The target is a response regulator transcription factor from Streptomyces, possibly just one domain of it.

Target sequence: MRRTGELTPAERDVLCLLGAGLSNAEIADQLYLSAGTVKAHISRILTRTGCATRVQAAVLAHEAGLLTNRWALP

Starting nanobody, numbered sequentially rather than by an antibody scheme: QVQLVETGGGLVQAGGSLRLSCAASGRTYRGPVMAWFRQAPGTEREFVALISPKGNTKYADSVKGRFVISRDNDKNMAYLQMNSLKSEDTAIYYCGAASLSSIGFDVRAEDFDYWGQGTQVTVSS

Co-folded model of the target and the binder:
């Protein structure tokens, strides 16, 4: 029951970059956010999507097609 | 909930320069891609340039080397420096904002959530 539909735009951006393999620091740099804000977004993403781990969230990002044809992926 | 206001348009001689500004206000979030599009009468809104929160940029081929997009994240501003202007640059220029993950390699106006009212740029020969 993992779903991305309830994520805010900021959370979806974080999930997309997480799925691309970026560290929290790299995500913060890409989005002009603090590392603390990124950690909070990841925690909320895990809760809202039903993912237990960062790896599961990364797999979800790929399964949901968030990484396909995206300009901003490093 | 985000309001965008463009300024800096006007009449300029071919070969001249202009600098457009886009101010974001209201419930401003800090993470959006900011972009410039333009529209001449009888045409579709055309991509000009975009900039990510980190400062990565993309330009339409028609403006590469002549236009420079920049931003100031702390002031919620985006800028378009337009140099070596040509008559074909005449258009209404629009500022837009979108989330980073909404932007593909083919930048489309429908991927942008917020738009300004536009500012006219007219390049005379």

Every structure and every effect on binding below comes from computation, not measurement.

## Step 1: positions 53 and 56

What does changing P to Y at position 53 and N to Y at position 56 do to the complex? It is predicted to weaken it greatly. These CDR2 residues lie against the target's L31 and W71, respectively. With two bulky rings in their place, the binder has no reliable placement, perhaps through crowding.

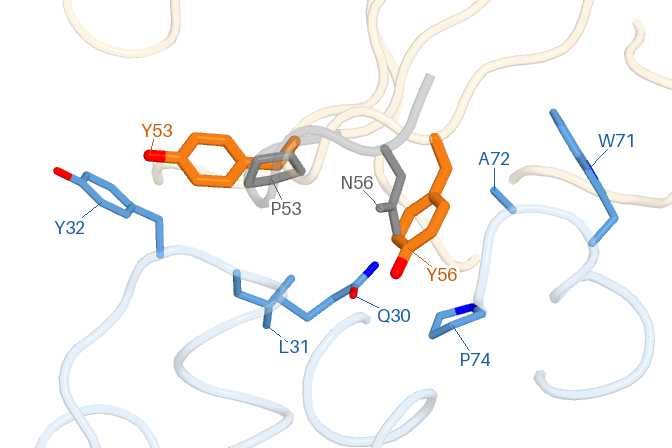
Tyrosines at 53 and 56 near target L31 and W71, with old side chains gray, new ones orange and target residues blue. The close-ups each come from a single predicted structure, whose polar contacts are dashed; the discussion ignores those that don't recur across predictions.

## Step 2: position 52

Is binding impaired by S to L at position 52? Not at all: predicted binding improves greatly, making this the running best. Serine touches the target's W71, while leucine also reaches A72, probably covering this nonpolar patch better. Elsewhere, the binder's Y29 gains a hydrogen bond to target D13, and its K54 loses a salt bridge to target D29.

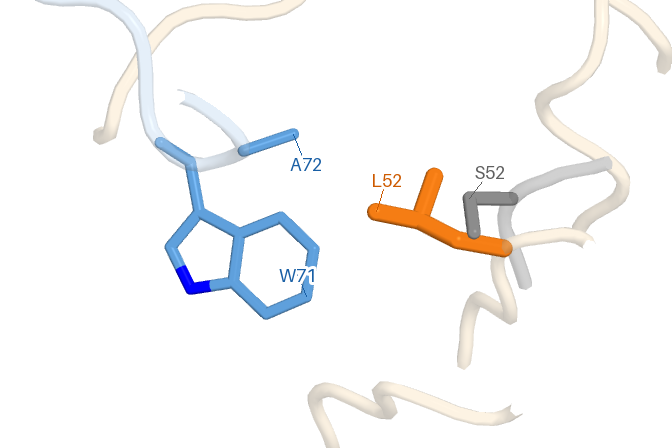
S to L at position 52, with target W71 and A72.

## Step 3: positions 31 and 104

Do G to A at position 31 and G to E at position 104 push affinity up or down? Far down, by prediction, with no dependable binding arrangement. The first glycine grazes the target's D13 and the second its N69 to W71 stretch. Either loop may need glycine's compactness or flexibility.

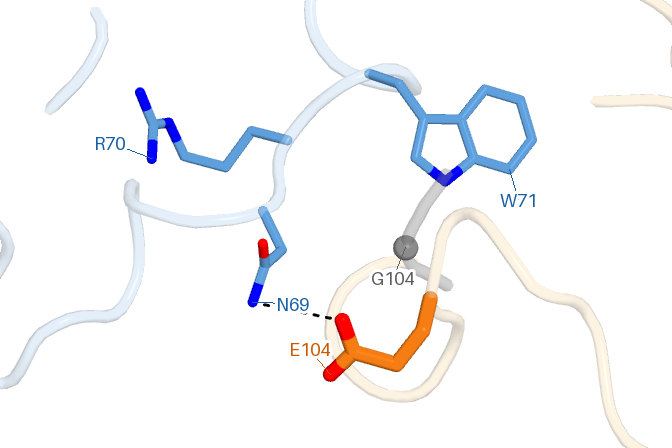
G to E at position 104, with target N69, R70 and W71.

## Step 4: position 100

How would binding shift with L to F at position 100? It is predicted to stay about level, so leucine remains. Both versions of this CDR3 residue touch the target's L17 and hydrogen-bond to its D13 through the backbone. Phenylalanine trades target L31 for packing against D13, C16 and L73, apparently an even exchange.

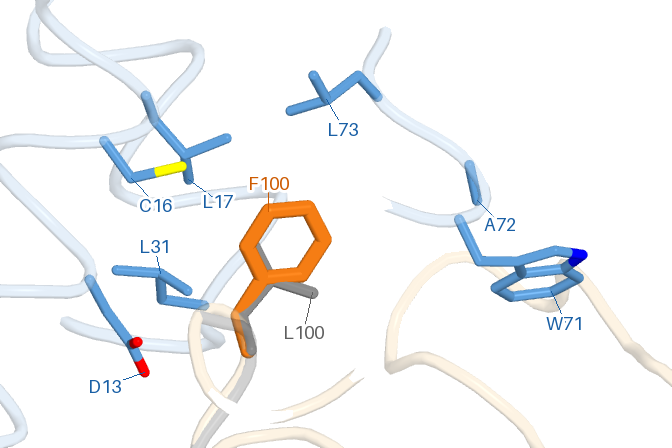
L to F at position 100, with target D13, C16, L17, L31 and L73.

## Step 5: positions 52 and 105

Would L to Y at position 52 and F to Y at position 105 make the binder worse or better? Much worse, says the prediction. Residue 52 leaves the target's W71 and A72 for P74, while residue 105 gains a backbone hydrogen bond to target R70. The binder's L50 also loses W71, so disturbed packing around that ring may be the cost.

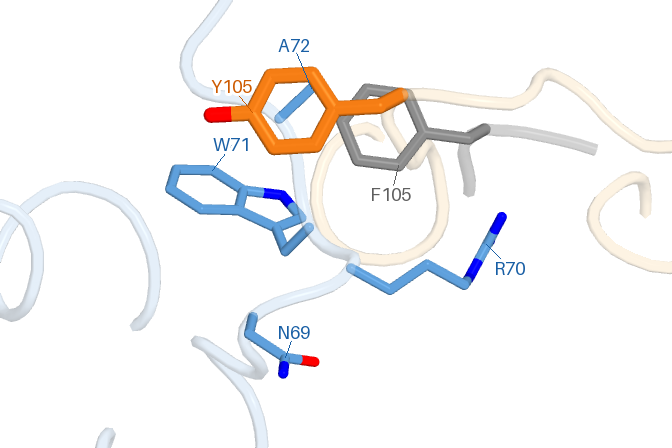
F to Y at position 105, with target N69 through A72.

## Step 6: positions 54 and 100

What happens to the complex with K to R at position 54 and L to G at position 100? Its predicted strength collapses, and the binder's position becomes uncertain. Arginine preserves the positive charge beside the target's D29, but glycine removes the side chain touching its L17 and L31. That loss is the likelier cause, though it isn't tested alone.

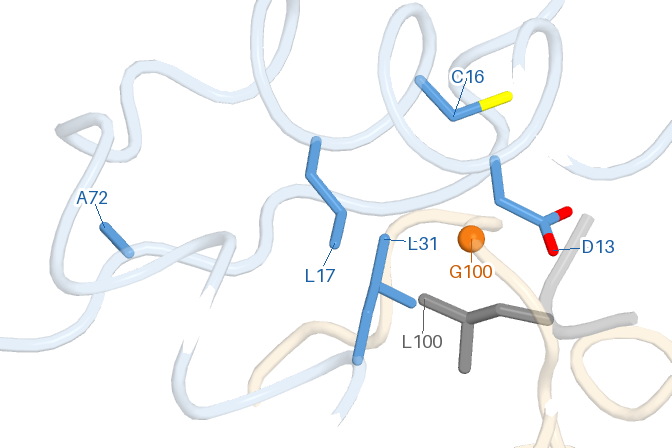
L to G at position 100, with target D13, L17 and L31.

## Step 7: positions 29 and 52

Does binding suffer from Y to K at position 29 and L to V at position 52? Yes, badly in the prediction, which finds no convincing fit. In CDR1, tyrosine rests against the target's P9, A10 and D13, a flat contact that lysine may not reproduce. Valine also has less reach than leucine toward target W71 and A72.

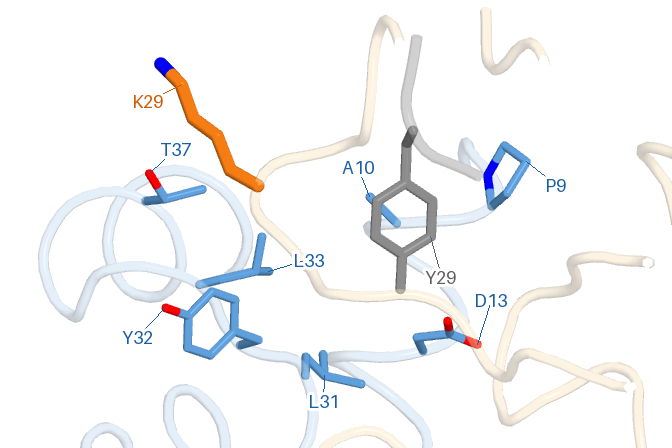
Y to K at position 29, overlaid on the earlier pose, with target P9, A10 and D13.

## Step 8: positions 32 and 103

Which way do P to E at position 32 and I to L at position 103 move affinity? Steeply down, as modelled, leaving the docking unresolved. Proline touches the target's L31, whereas isoleucine only brushes its N69 to W71 stretch. Swapping a rigid, nonpolar residue for a charged one looks the more disruptive change.

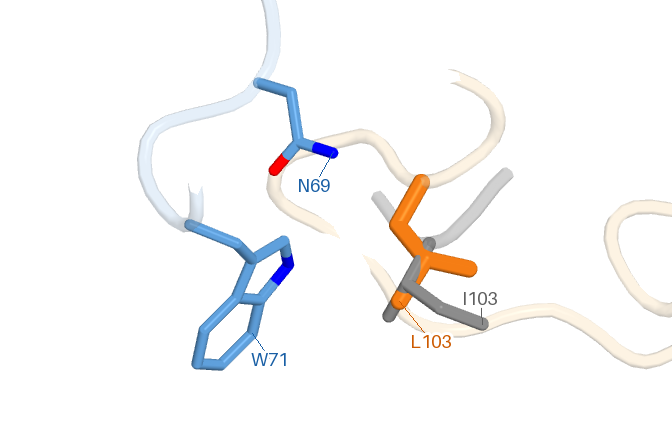
I to L at position 103, with target N69 and W71.

## Step 9: positions 31 and 52

How would binding respond to G to K at position 31 and L to F at position 52? It is expected to weaken severely, with no settled orientation. Both changes add bulk, one near the target's D13 and the other against its W71 and A72. Either site could be short of room.

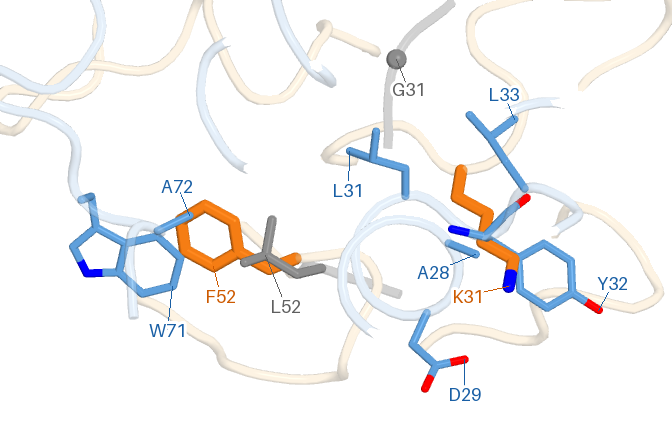
Lysine 31 and phenylalanine 52, overlaid on the earlier pose, with target D29, L31, W71 and A72.

## Step 10: positions 32 and 105

Is the binder better or worse with P to A at position 32 and F to Y at position 105? Far worse computationally, and its placement is doubtful. Alanine removes the proline ring beside the target's L31, and tyrosine adds a hydroxyl near its N69 to W71 stretch. Both variants with this tyrosine fare poorly, but each carries another change.

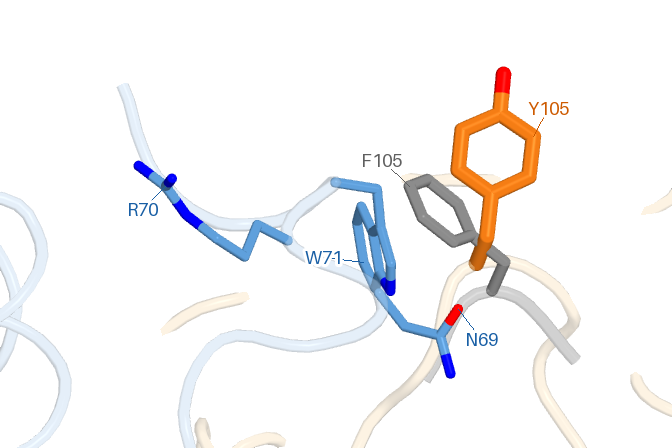
F to Y at position 105, with target N69, R70 and W71.

## Step 11: positions 29 and 101

What do Y to L at position 29 and S to K at position 101 do to the complex? They weaken it drastically in the prediction, which yields no trustworthy structure. Both original side chains hydrogen-bond to the target's D13. Leucine cannot, and lysine, despite its complementary charge, may be too long for serine's place.

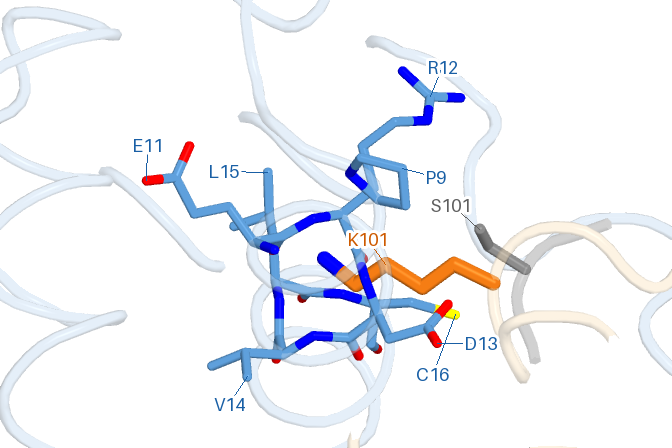
S to K at position 101, overlaid on the earlier pose, with target R12, D13 and C16.

## Step 12: positions 56 and 103

Is binding harmed by N to K at position 56 and I to M at position 103? No, predicted binding improves, and the pair joins the running best. Where asparagine simply touches the target's W71, lysine hydrogen-bonds to the backbone of W71 and L73. Flexible methionine settles against that tryptophan, which isoleucine only skims. Either or both could explain the gain.

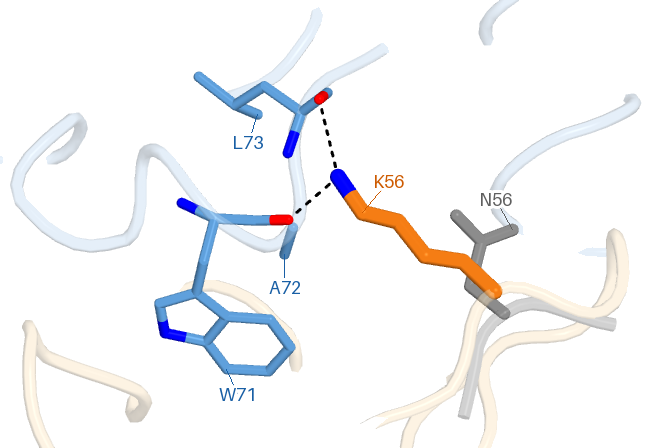
N to K at position 56, with target W71, A72 and L73.

## Step 13: positions 29 and 101

Do Y to N at position 29 and S to L at position 101 raise or lower affinity? They lower the predicted affinity sharply, and no clear binding mode emerges. Asparagine lacks tyrosine's broad face for the target's P9 and A10, and leucine cannot supply serine's side-chain hydrogen bond to its D13. As in step 11, this pair of hydroxyl-bearing residues seems hard to replace.

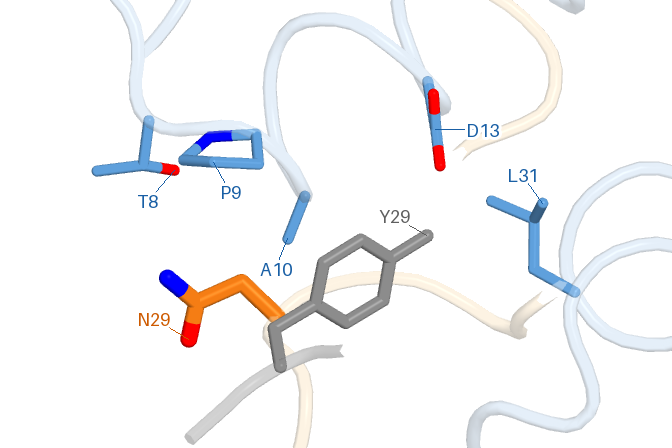
Y to N at position 29, overlaid on the earlier pose, with target P9, A10 and D13.

## Step 14: position 50

How would binding shift if the binder took on L to Q at position 50? It is predicted to weaken greatly. Both residues touch the target's W71, but a polar amide is probably a poorer partner for that ring. The binder's K54 regains its salt bridge to target D29, while its D74 loses a hydrogen bond to target Y32.

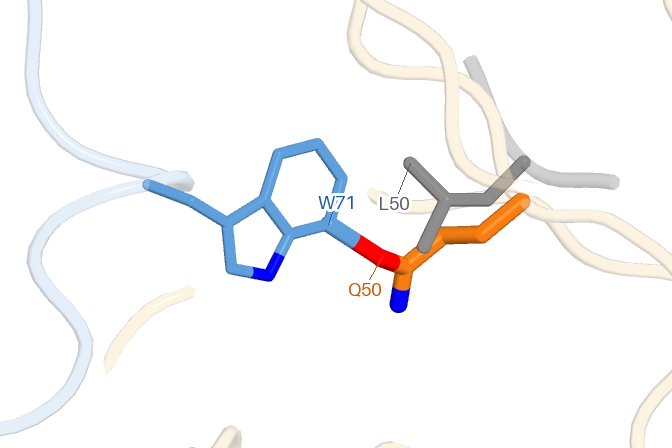
L to Q at position 50, with target W71.

## Step 15: positions 58 and 100

Would K to Y at position 58 and L to F at position 100 help or hurt? They hurt predicted binding badly, leaving no credible complex. Lysine lies along the target's W71, and leucine against its D13 and L17. Phenylalanine alone is neutral in step 4, so suspicion falls on tyrosine, although the running best has since changed.

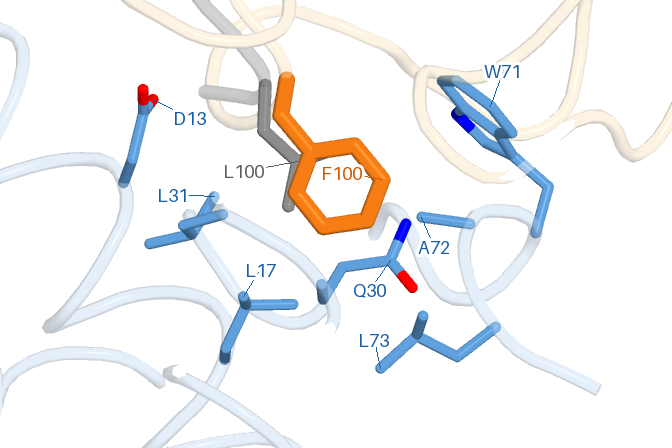
L to F at position 100, with target D13, L17 and L31.

## Step 16: position 56

What does K to Y at position 56 do to the strength of the complex? The computed strength plunges, and the binder cannot be placed reliably. A rigid ring probably cannot reproduce lysine's hydrogen bonds to the backbone of target W71 and L73. This tyrosine may also account for step 1.

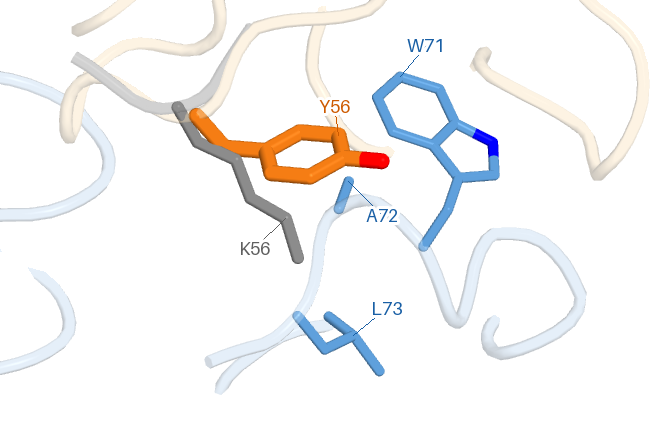
K to Y at position 56, overlaid on the earlier pose, with target W71, A72 and L73.

## Step 17: positions 98 and 105

Is binding impaired by A to G at position 98 and F to P at position 105? No, it is predicted to improve, and both changes enter the running best. Residue 98 makes no lasting target contact either way. Proline nestles against the target's T68, which phenylalanine by now only grazes, and the binder's L100 regains target L31. Together they may reshape CDR3 favorably.

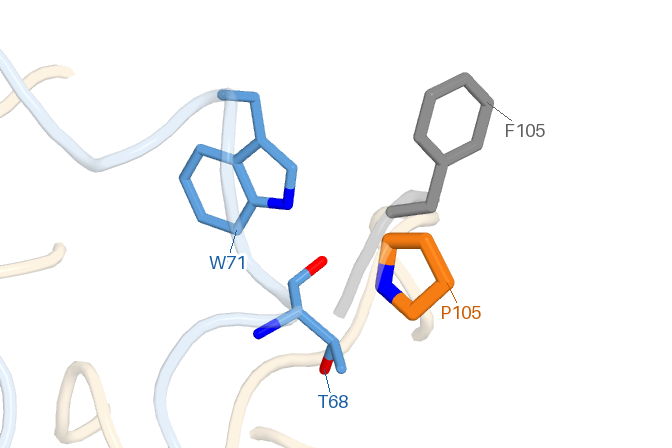
F to P at position 105, with target T68 and W71.

## Step 18: positions 52 and 104

Do L to I at position 52 and G to L at position 104 send affinity up or down? Far down, by prediction. Residue 52 still touches the target's A72, and residue 104 keeps its backbone hydrogen bond to target W71. However, the binder's L100 loses its packing against target D13 and L31, hinting at a displaced CDR3.

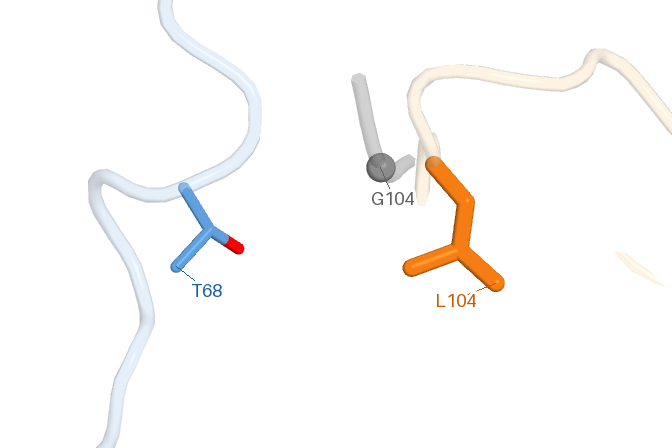
G to L at position 104, with target T68.

## Step 19: position 50

How would binding shift with L to W at position 50? It is predicted to weaken, so leucine stays. Both side chains touch the target's W71, and the contacts don't explain the drop. Tryptophan may simply be too large.

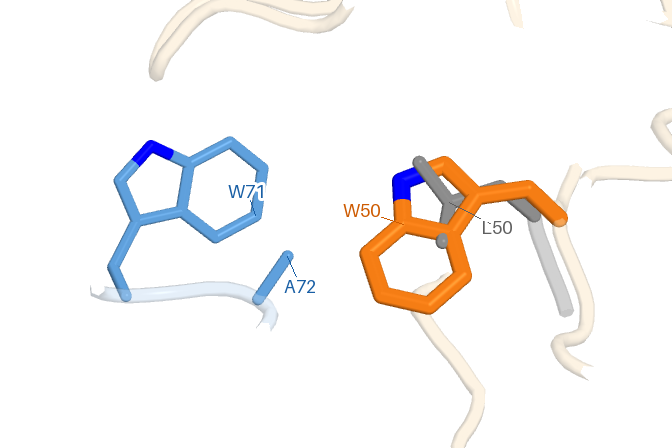
L to W at position 50, with target W71 and A72.

## What this target wants

The best design comes from step 17 and is predicted to bind far better than the start. It carries L52, K56, G98, M103 and P105.

Final sequence: QVQLVETGGGLVQAGGSLRLSCAASGRTYRGPVMAWFRQAPGTEREFVALILPKGKTKYADSVKGRFVISRDNDKNMAYLQMNSLKSEDTAIYYCGAGSLSSMGPDVRAEDFDYWGQGTQVTVSS

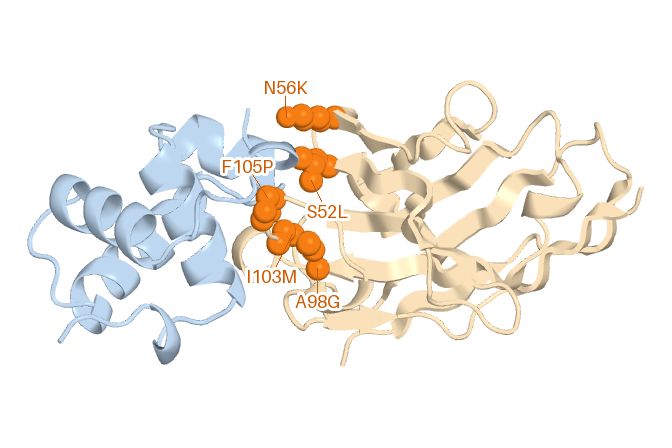
The final complex, with the target pale blue, the binder pale orange and changed side chains as orange spheres.

The predictions favor surrounding the target's W71 and A72 with medium-sized nonpolar side chains: the binder's L50, L52 and M103, supported by V33, V107 and the long chain of K58. The binder's K56 and G104 add hydrogen bonds to this stretch, and its P105 meets target T68.

At the target's D13, they favor hydrogen bonds from the binder's Y29 and S101, with leucine or phenylalanine at 100 covering target L17. The binder's P32, P53, K54, N73 and D74 line the target's D29 to Y32 stretch.

The clearest changes to avoid are glutamine or tryptophan at 50 and tyrosine at 56. Replacing the binder's Y29, G31, P32, L52, S101 or G104 also scores poorly in these predictions, but always in paired changes, so those warnings are less certain.